# Nanobody variants against glycine cleavage system protein H

Target, glycine cleavage system protein H from Periweissella: MSEKWYWTVEGADGRVRIGLTDQTRTELGDVSFVDLPKIGTVLAIGDALASIEATKAVLDFDTPFAGTVVAVNTVAIDKPSILSNSSQDDNWLVVLKN

Starting binder, a 121-residue nanobody (VHH): QVQLQESGGGLVQPGGSLRLSCAASGFTSKARRDSWVRQAPGEGREWVSFIMIISGRAYYADSVKGRFTIARDNVKNTLYLLMDSLKSDDTAVYYCAKRVVTEYGPAEDYWGQGTQVTVSS

This is the structural model for those sequences.
């Protein structure tokens, strides 16, 4: 159905915030666990960006963009269920800067 | 295809140390997490420790926290469990496990054959 399972929001200074679309969250169900890279990690296209375990499925998210991780949703690491929420303030994963 | 092989078990006195290894072959680099699980005689499997592949963040069961250390060597594709201050309660067969997924879908768990750890005075 959807070509992308992620949303992006472009910010200042070449930053791109990446998170889970409504469709992806629906297909995954409630997120119980997430693994995200450390701040400072340099990613090439195809490198692992996230691993997400949820009630219906597990998703290994490879980054569609190259860049350095400059922010990580640390609330989601401690409380993964926040990624199941519809708000982009909750269901974001990382910010990359190229 | 995919193989996991544990080694490093044995007989050790209480208070002793062991280092378990798990060599992996045939896997893609897209593992979700690597785990150690143990099973004492007549009991179900009990998770011991796991390490997340992306972050490297390690987690431990309360029963082993502060005594066991999980580590992974990405170059050798080998998982380790460093066990210190061993107790008789640690006696079990120790299995390594690797959870993988092919991008999206149900996770698949692969298990090794196990290595026996016996803590006895």
């Amino acid at each position: 159905m959807s070509e992308k399972w992620y949303w992006t929001v472009e910010g200042a200074d070449g930053r791109v915030r990446i998170g889970l679309t409504d469709q992806t969250r629906t297909e995954l169900g409630d997120v119980s666990f997430v693994d995200l890279p450390k701040i400072g990690t340099v990613l090439a296209i195809g490198d692992a960006l996230a691993s997400i375990e949820a009630t219906k499925a597990v998703l290994d998210f490879d980054t569609p963009f190259a860049g350095t991780v400059v922010a990580v949703n640390t609330v989601a690491i401690d409380k993964p269920s926040i990624l199941s929420n519809s708000s982009q303030d909750d269901n974001w994963l990382v910010v990359l800067k190229n | 295809q995919v193989q996991l092989q544990e080694s490093g078990g044995g007989l050790v006195q209480p208070g002793g140390s062991l280092r378990l290894s798990c060599a992996a072959s045939g896997f893609t680099s897209k593992a979700r997490r690597d785990s150690w699980v143990r099973q004492a005689p007549g009991e179900g499997r009990e998770w011991v420790s796991f390490i997340m592949i992306i972050s490297g963040r390690a987690y431990y069961a309360d029963s082993v926290k502060g005594r066991f250390t999980i580590a992974r060597d990405n170059v050798k594709n080998t998982l380790y469990l460093l066990m210190d201050s061993l107790k008789s309660d640690d006696t079990a067969v120790y299995y390594c496990a690797k959870r993988v997924v092919t991008e999206y879908g149900p996770a698949e768990d692969y298990w090794g054959q196990g290595t026996q750890v016996t803590v006895s005075s």

The site lay mainly on the target's strands, where the hydrophobic Phe33, Ala50, Val58 and Leu59 sat among the acidic Asp35, Glu53, Asp60 and Asp62. In the starting binder, CDR1 formed salt bridges with target Glu53 and Asp62, CDR2 covered Phe33 and Asp35, and CDR3 ran along Val58 to Asp60 and reached Glu27 in a helix.

No experiments were involved: all structures and binding outcomes here are computational predictions. Residues are numbered sequentially along each chain, not by an antibody scheme.

## Trial 1: F50V/Y59F

Once F50V/Y59F was introduced, the predicted interaction with the target weakened. Both CDR2 aromatics had rested against target Phe33, and the variant could not be placed reliably on the target. Shrinking binder Phe50 may have removed useful ring packing, but that effect could not be separated from the change at position 59.

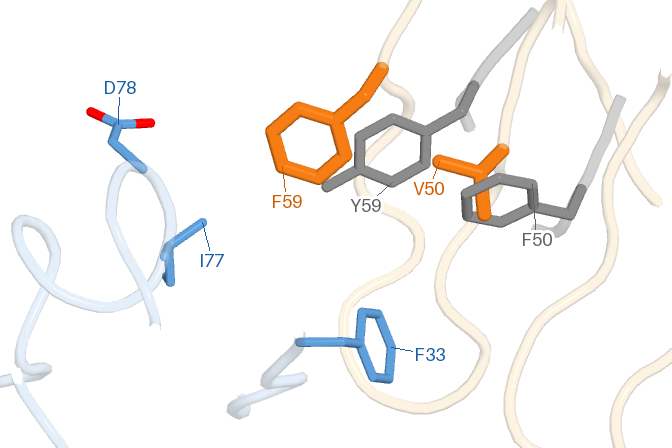
F50V/Y59F, with old side chains in gray, new ones in orange, and target Phe33, Ile77 and Asp78 in blue. Each close-up shows one of several predicted models, with close polar atoms joined by dashes; the text follows the consensus of the predictions, so the two can differ.

## Trial 2: I54E

Against the target, I54E made for a far worse predicted binder. Ile54 in CDR2 had nestled among target Asp35, Leu36, Pro37, Ala48 and Ala50, with its backbone hydrogen-bonded to Asp35. No dependable binding mode emerged for the variant. A carboxylate probably suited this largely nonpolar patch poorly, especially next to an aspartate.

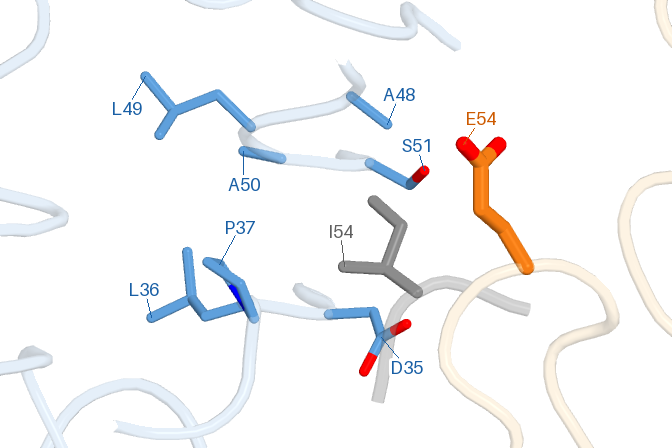
I54E with target Asp35 to Pro37 and Ala48 to Ser51.

## Trial 3: S55N/V101R

Introducing S55N/V101R sharply decreased the binder's predicted affinity. Ser55 in CDR2 had hydrogen-bonded to target Asp35 through both backbone and side chain, while Val101 in CDR3 lay against target Val58 and Asp60. The variant's placement was uncertain. Either larger side chain could have crowded the interface.

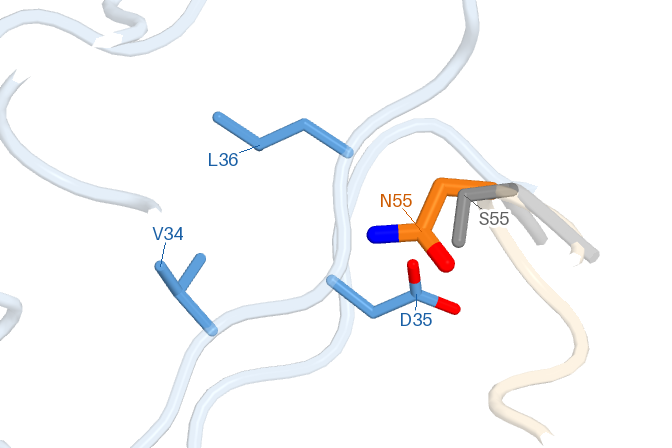
S55N near target Val34, Asp35 and Leu36, with the variant laid onto the earlier design's pose.

## Trial 4: Y59L

The Y59L variant, set against the current lead, was predicted to be a roughly equivalent binder and was not kept. Leucine gave up this CDR2 position's contact with target Phe33. Elsewhere, binder Arg32 gained contact with target Val58, binder Glu103 lost its backbone hydrogen bond to Asp60, and binder Tyr104 lost its hydrogen bond to Glu27 and contact with Leu28. The aromatic ring at position 59 appeared dispensable in this background.

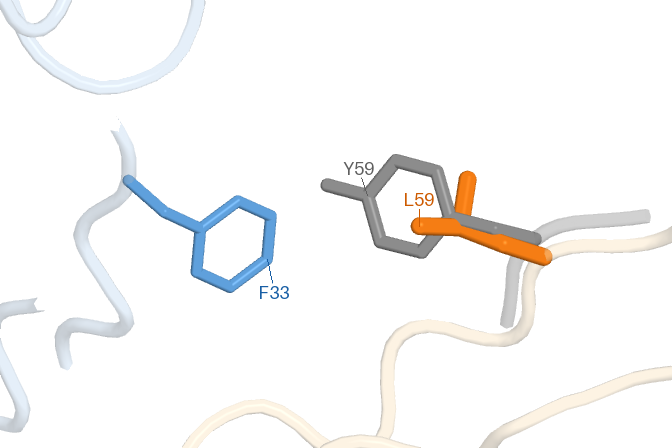
Y59L beside target Phe33.

## Trial 5: R33Y

With R33Y, computed binding came out weaker than for the current lead. Arg33 in CDR1 had formed a salt bridge with target Glu53, which neutral tyrosine cannot reproduce. Losing that charge pair was a plausible cause, although the variant's complex was too uncertain to confirm it.

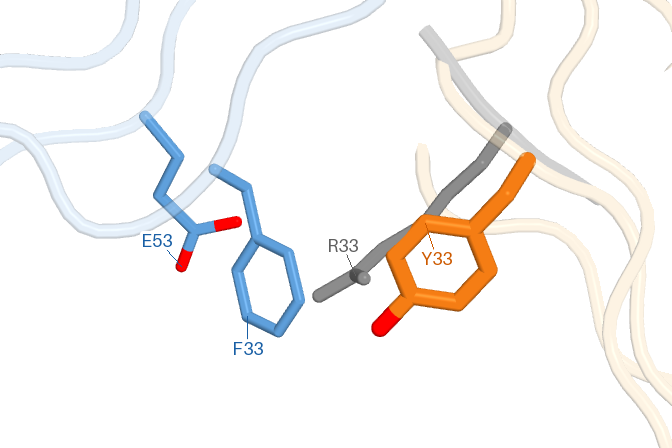
R33Y with target Phe33 and Glu53.

## Trial 6: M52G

Once M52G was introduced, the predicted interaction stayed about as strong, and the current lead was retained. Met52 in CDR2 had leaned on target Asp35, which glycine only grazed. The same binder Glu103 and Tyr104 contacts disappeared as in trial 4. Methionine therefore seemed to contribute little here.

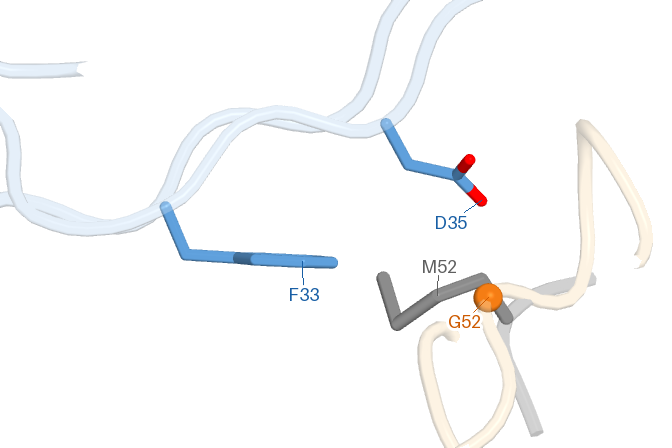
M52G with target Phe33 and Asp35.

## Trial 7: R32L/V101L

R32L/V101L made for an essentially unchanged binder in the predictions and was not carried forward. In CDR1, Leu32 contacted target Glu53 where arginine had met Ser51, and binder Lys30 gained a salt bridge to target Asp60. In CDR3, Leu101 kept valine's contacts with target Val58 and Asp60. Losses may have offset the gain: binder Tyr59 left target Phe33, and binder Glu103 and Tyr104 lost their hydrogen bonds.

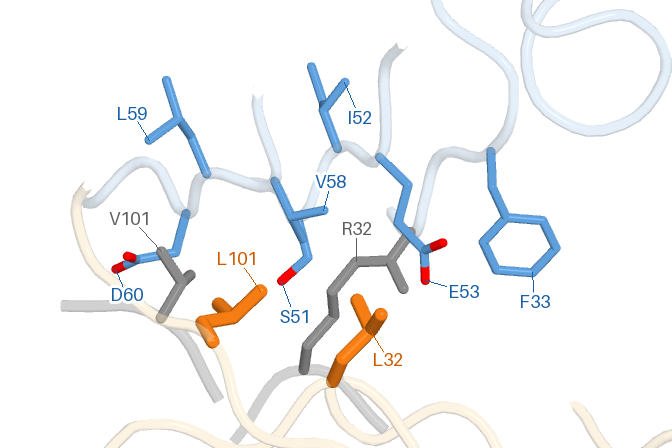
R32L/V101L with target Phe33, Ser51 to Glu53 and Val58 to Asp60.

## Trial 8: I54V/Y104D

Introducing I54V/Y104D decreased predicted affinity and left the binder without a well-defined position. Valine shortened the CDR2 side chain that had lain against target Pro37, Ala48 and Ala50. Aspartate replaced a CDR3 ring that had touched target Glu27, Leu28, Ala57 and Leu59. Reduced packing at either position, or repulsion from Glu27, could have been responsible.

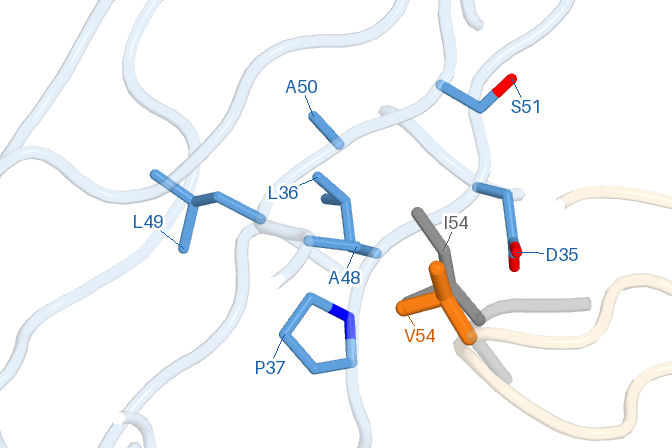
I54V with target Asp35 to Pro37 and Ala48 to Ser51.

## Trial 9: M52F

The M52F variant was predicted to be a stronger binder than the current lead and replaced it. Phe52 in CDR2 kept methionine's contact with target Asp35 and also reached target Phe33. Since glycine had done about as well as methionine, the benefit probably came from this added aromatic contact, which neither supplied.

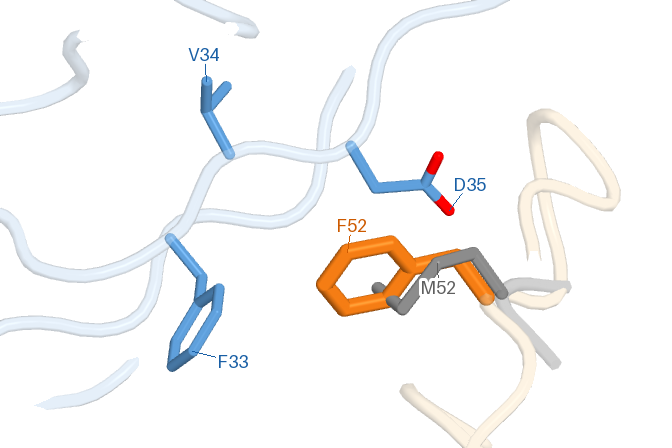
M52F with target Phe33, Val34 and Asp35.

## Trial 10: Y59F

With Y59F, predicted binding came out far weaker than for the current lead, which now carried M52F. Binder Tyr59 had only brushed target Ile77, and phenylalanine made no lasting contact. These contacts did not explain so large a drop. Nor was the hydroxyl always required, since leucine had been tolerated in the Met52 background.

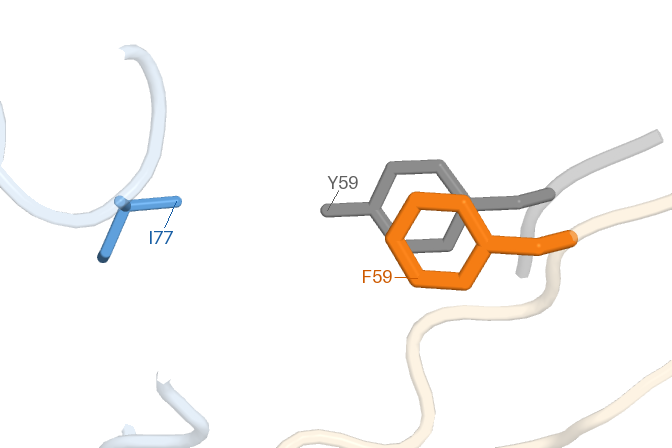
Y59F beside target Ile77.

## Trial 11: P106L

Once P106L was introduced, the modelled interaction weakened. Pro106 in CDR3 had no consistent contact, and leucine only skimmed target Val58. Binder Glu103 and Tyr104 lost their hydrogen bonds, and Tyr104 left target Leu28. Removing proline may have shifted the loop, but the same losses had been tolerated in trials 4 and 6, so they were not a sufficient explanation.

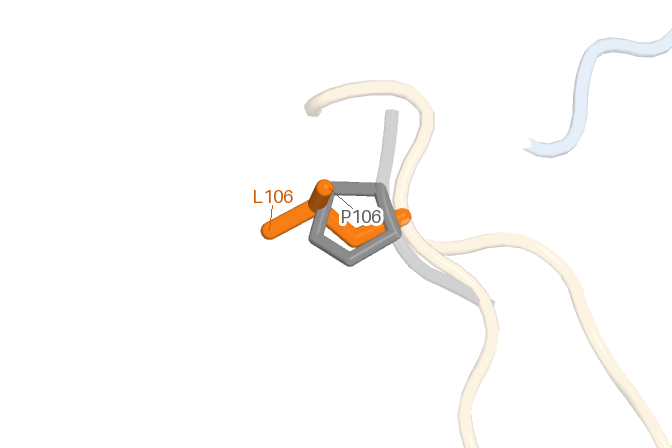
P106L, with no target residue close enough to be drawn.

## Trial 12: E103R/G105R

Against the target, E103R/G105R made for a far worse predicted binder. These CDR3 residues had paired backbone to backbone with target Asp60 and Val58, respectively. Both bonds vanished: Arg103 met target Trp5 instead, and Arg105 found no stable partner. Binder Ile53 and Tyr104 also lost hydrogen bonds, although binder Val101 gained contact with target Leu59. Bulk in place of glycine may have disrupted the pairing, but neither mutation was tested alone.

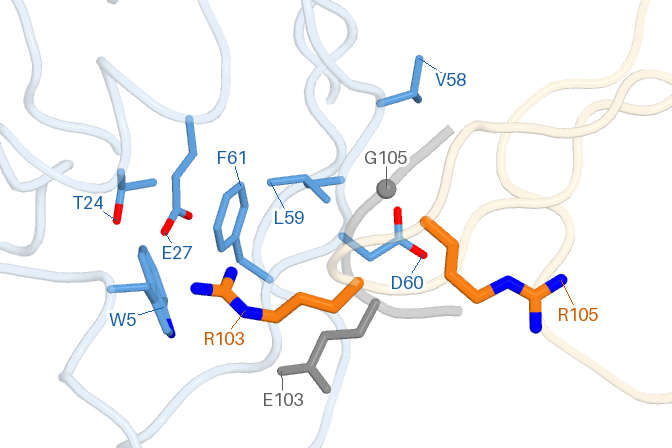
E103R/G105R with target residues including Trp5, Glu27, Val58 and Asp60.

## Trial 13: R32L/T102V

Introducing R32L/T102V increased predicted affinity, and both mutations joined M52F in the current lead. Binder Arg32 had contacted target Ser51 and Glu53, whereas Leu32 lay against Glu53 and the nonpolar Val58. Nearby in CDR1, Lys30 gained a salt bridge to target Asp60 and Arg33 reached target Phe33. The binder lost contacts from Ile54 to target Leu36, Val101 to Val58, and Glu103 to Asp60.

Position 102 in CDR3 had no persistent contact before or after. A better CDR1 fit was plausible, but R32L had brought no net gain alongside V101L, so the credit belonged to the pair.

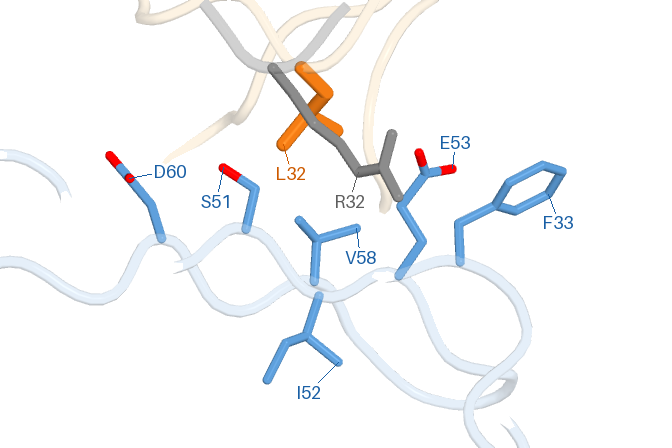
R32L with target residues including Ser51, Glu53, Val58 and Asp60.

## Trial 14: S55R

The S55R variant, set against the current lead, was a far weaker predicted binder, with no trustworthy placement on the target. Although arginine can pair with aspartate, it probably could not fit where the small Ser55 had hydrogen-bonded to target Asp35. This agreed with trial 3, where asparagine had been tried alongside another mutation.

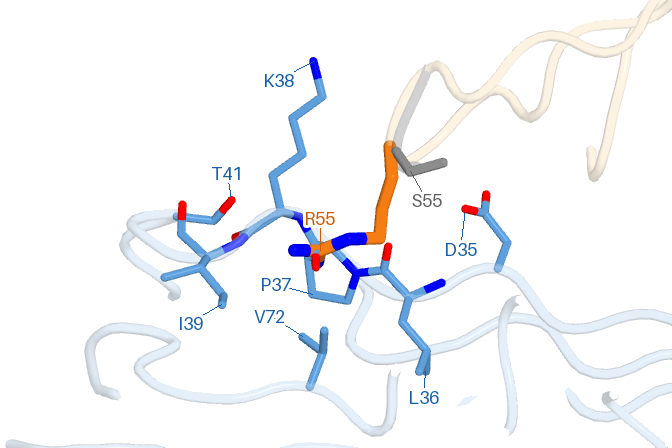
S55R near target Asp35 to Ile39, with the variant laid onto the earlier design's pose.

## Trial 15: L32F/F52R

With L32F/F52R, computed binding came out far weaker than for the current lead. Both positions kept their contacts; binder Phe32 added target Ser51, and binder Arg52 added a salt bridge to target Glu53. However, binder Lys30 lost its hold on target Asp60, and binder Arg33 left target Phe33. The larger ring may have displaced CDR1, or another arginine may have crowded positive charge around Glu53.

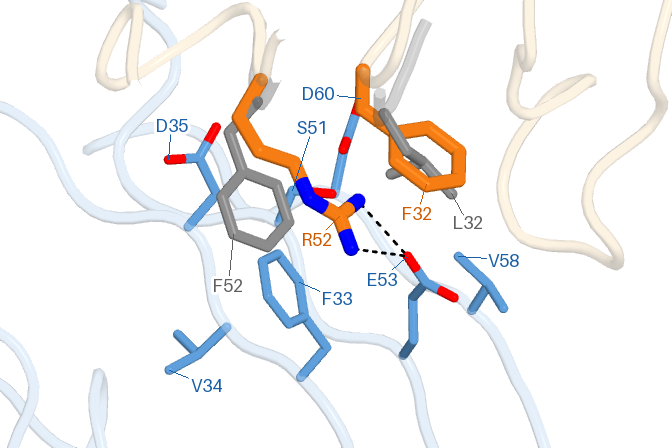
L32F/F52R with target residues including Phe33, Asp35, Ser51, Glu53 and Val58.

## Trial 16: P106L

Once P106L was introduced into the current lead, the predicted interaction strengthened, and the mutation was kept. Leu106 again made only glancing contact with target Val58, but its CDR3 neighbors gained: Tyr104 hydrogen-bonded to target Glu27 and met Leu59, and Gly105 paired with the Val58 backbone. The effect was probably indirect, through loop shape. The reversal from trial 11 showed that it depended on the R32L/T102V background.

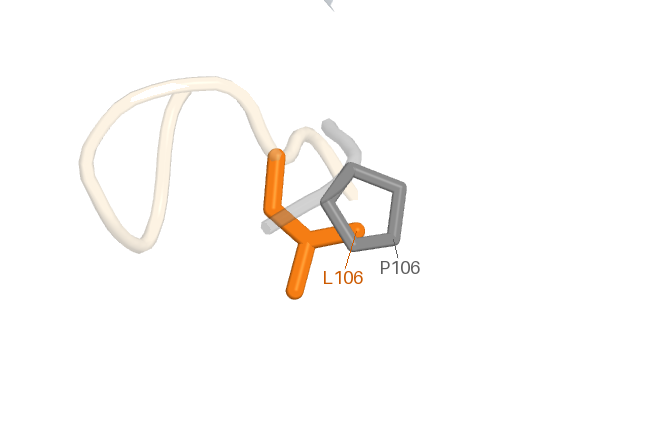
P106L, with no target residue near enough to appear.

## The best design and what this target wants

The best design carried R32L/M52F/T102V/P106L and was predicted to bind far better than the start, with a confidently modelled interface.

Final sequence: QVQLQESGGGLVQPGGSLRLSCAASGFTSKALRDSWVRQAPGEGREWVSFIFIISGRAYYADSVKGRFTIARDNVKNTLYLLMDSLKSDDTAVYYCAKRVVVEYGLAEDYWGQGTQVTVSS

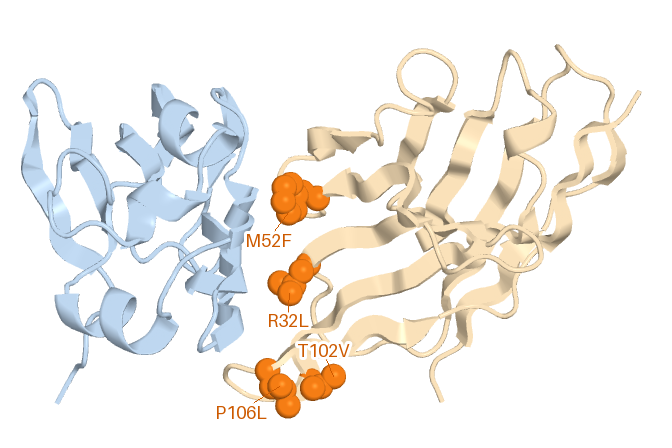
The whole final complex, with the target in pale blue, the binder in pale orange and side chains that differ from the start as orange spheres.

In CDR2, the predictions favored aromatic rings at positions 50 and 52 against target Phe33, a branched hydrophobic residue at 54 beside target Pro37, Ala48 and Ala50, and a small hydrogen-bonding serine at 55. The backbone of binder residues 53 to 55 held target Asp35.

Positive charge was favored where it met specific acids: binder Lys30 with target Asp60 and Asp62, and binder Arg33 and Arg99 with target Glu53, though only Arg33 was varied. The preferred CDR3 kept Tyr104 against target Glu27 and Leu59, and Gly105 along the Val58 backbone. Binder Leu32 and Val102 were favored together, and Leu106 only in their company.

The predictions disfavored an acid at binder position 54, arginine at 55, tyrosine at 33 and, for unclear reasons, phenylalanine at 59. Despite the acidic site, every variant that introduced an arginine, alone or with another mutation, was predicted to bind far worse.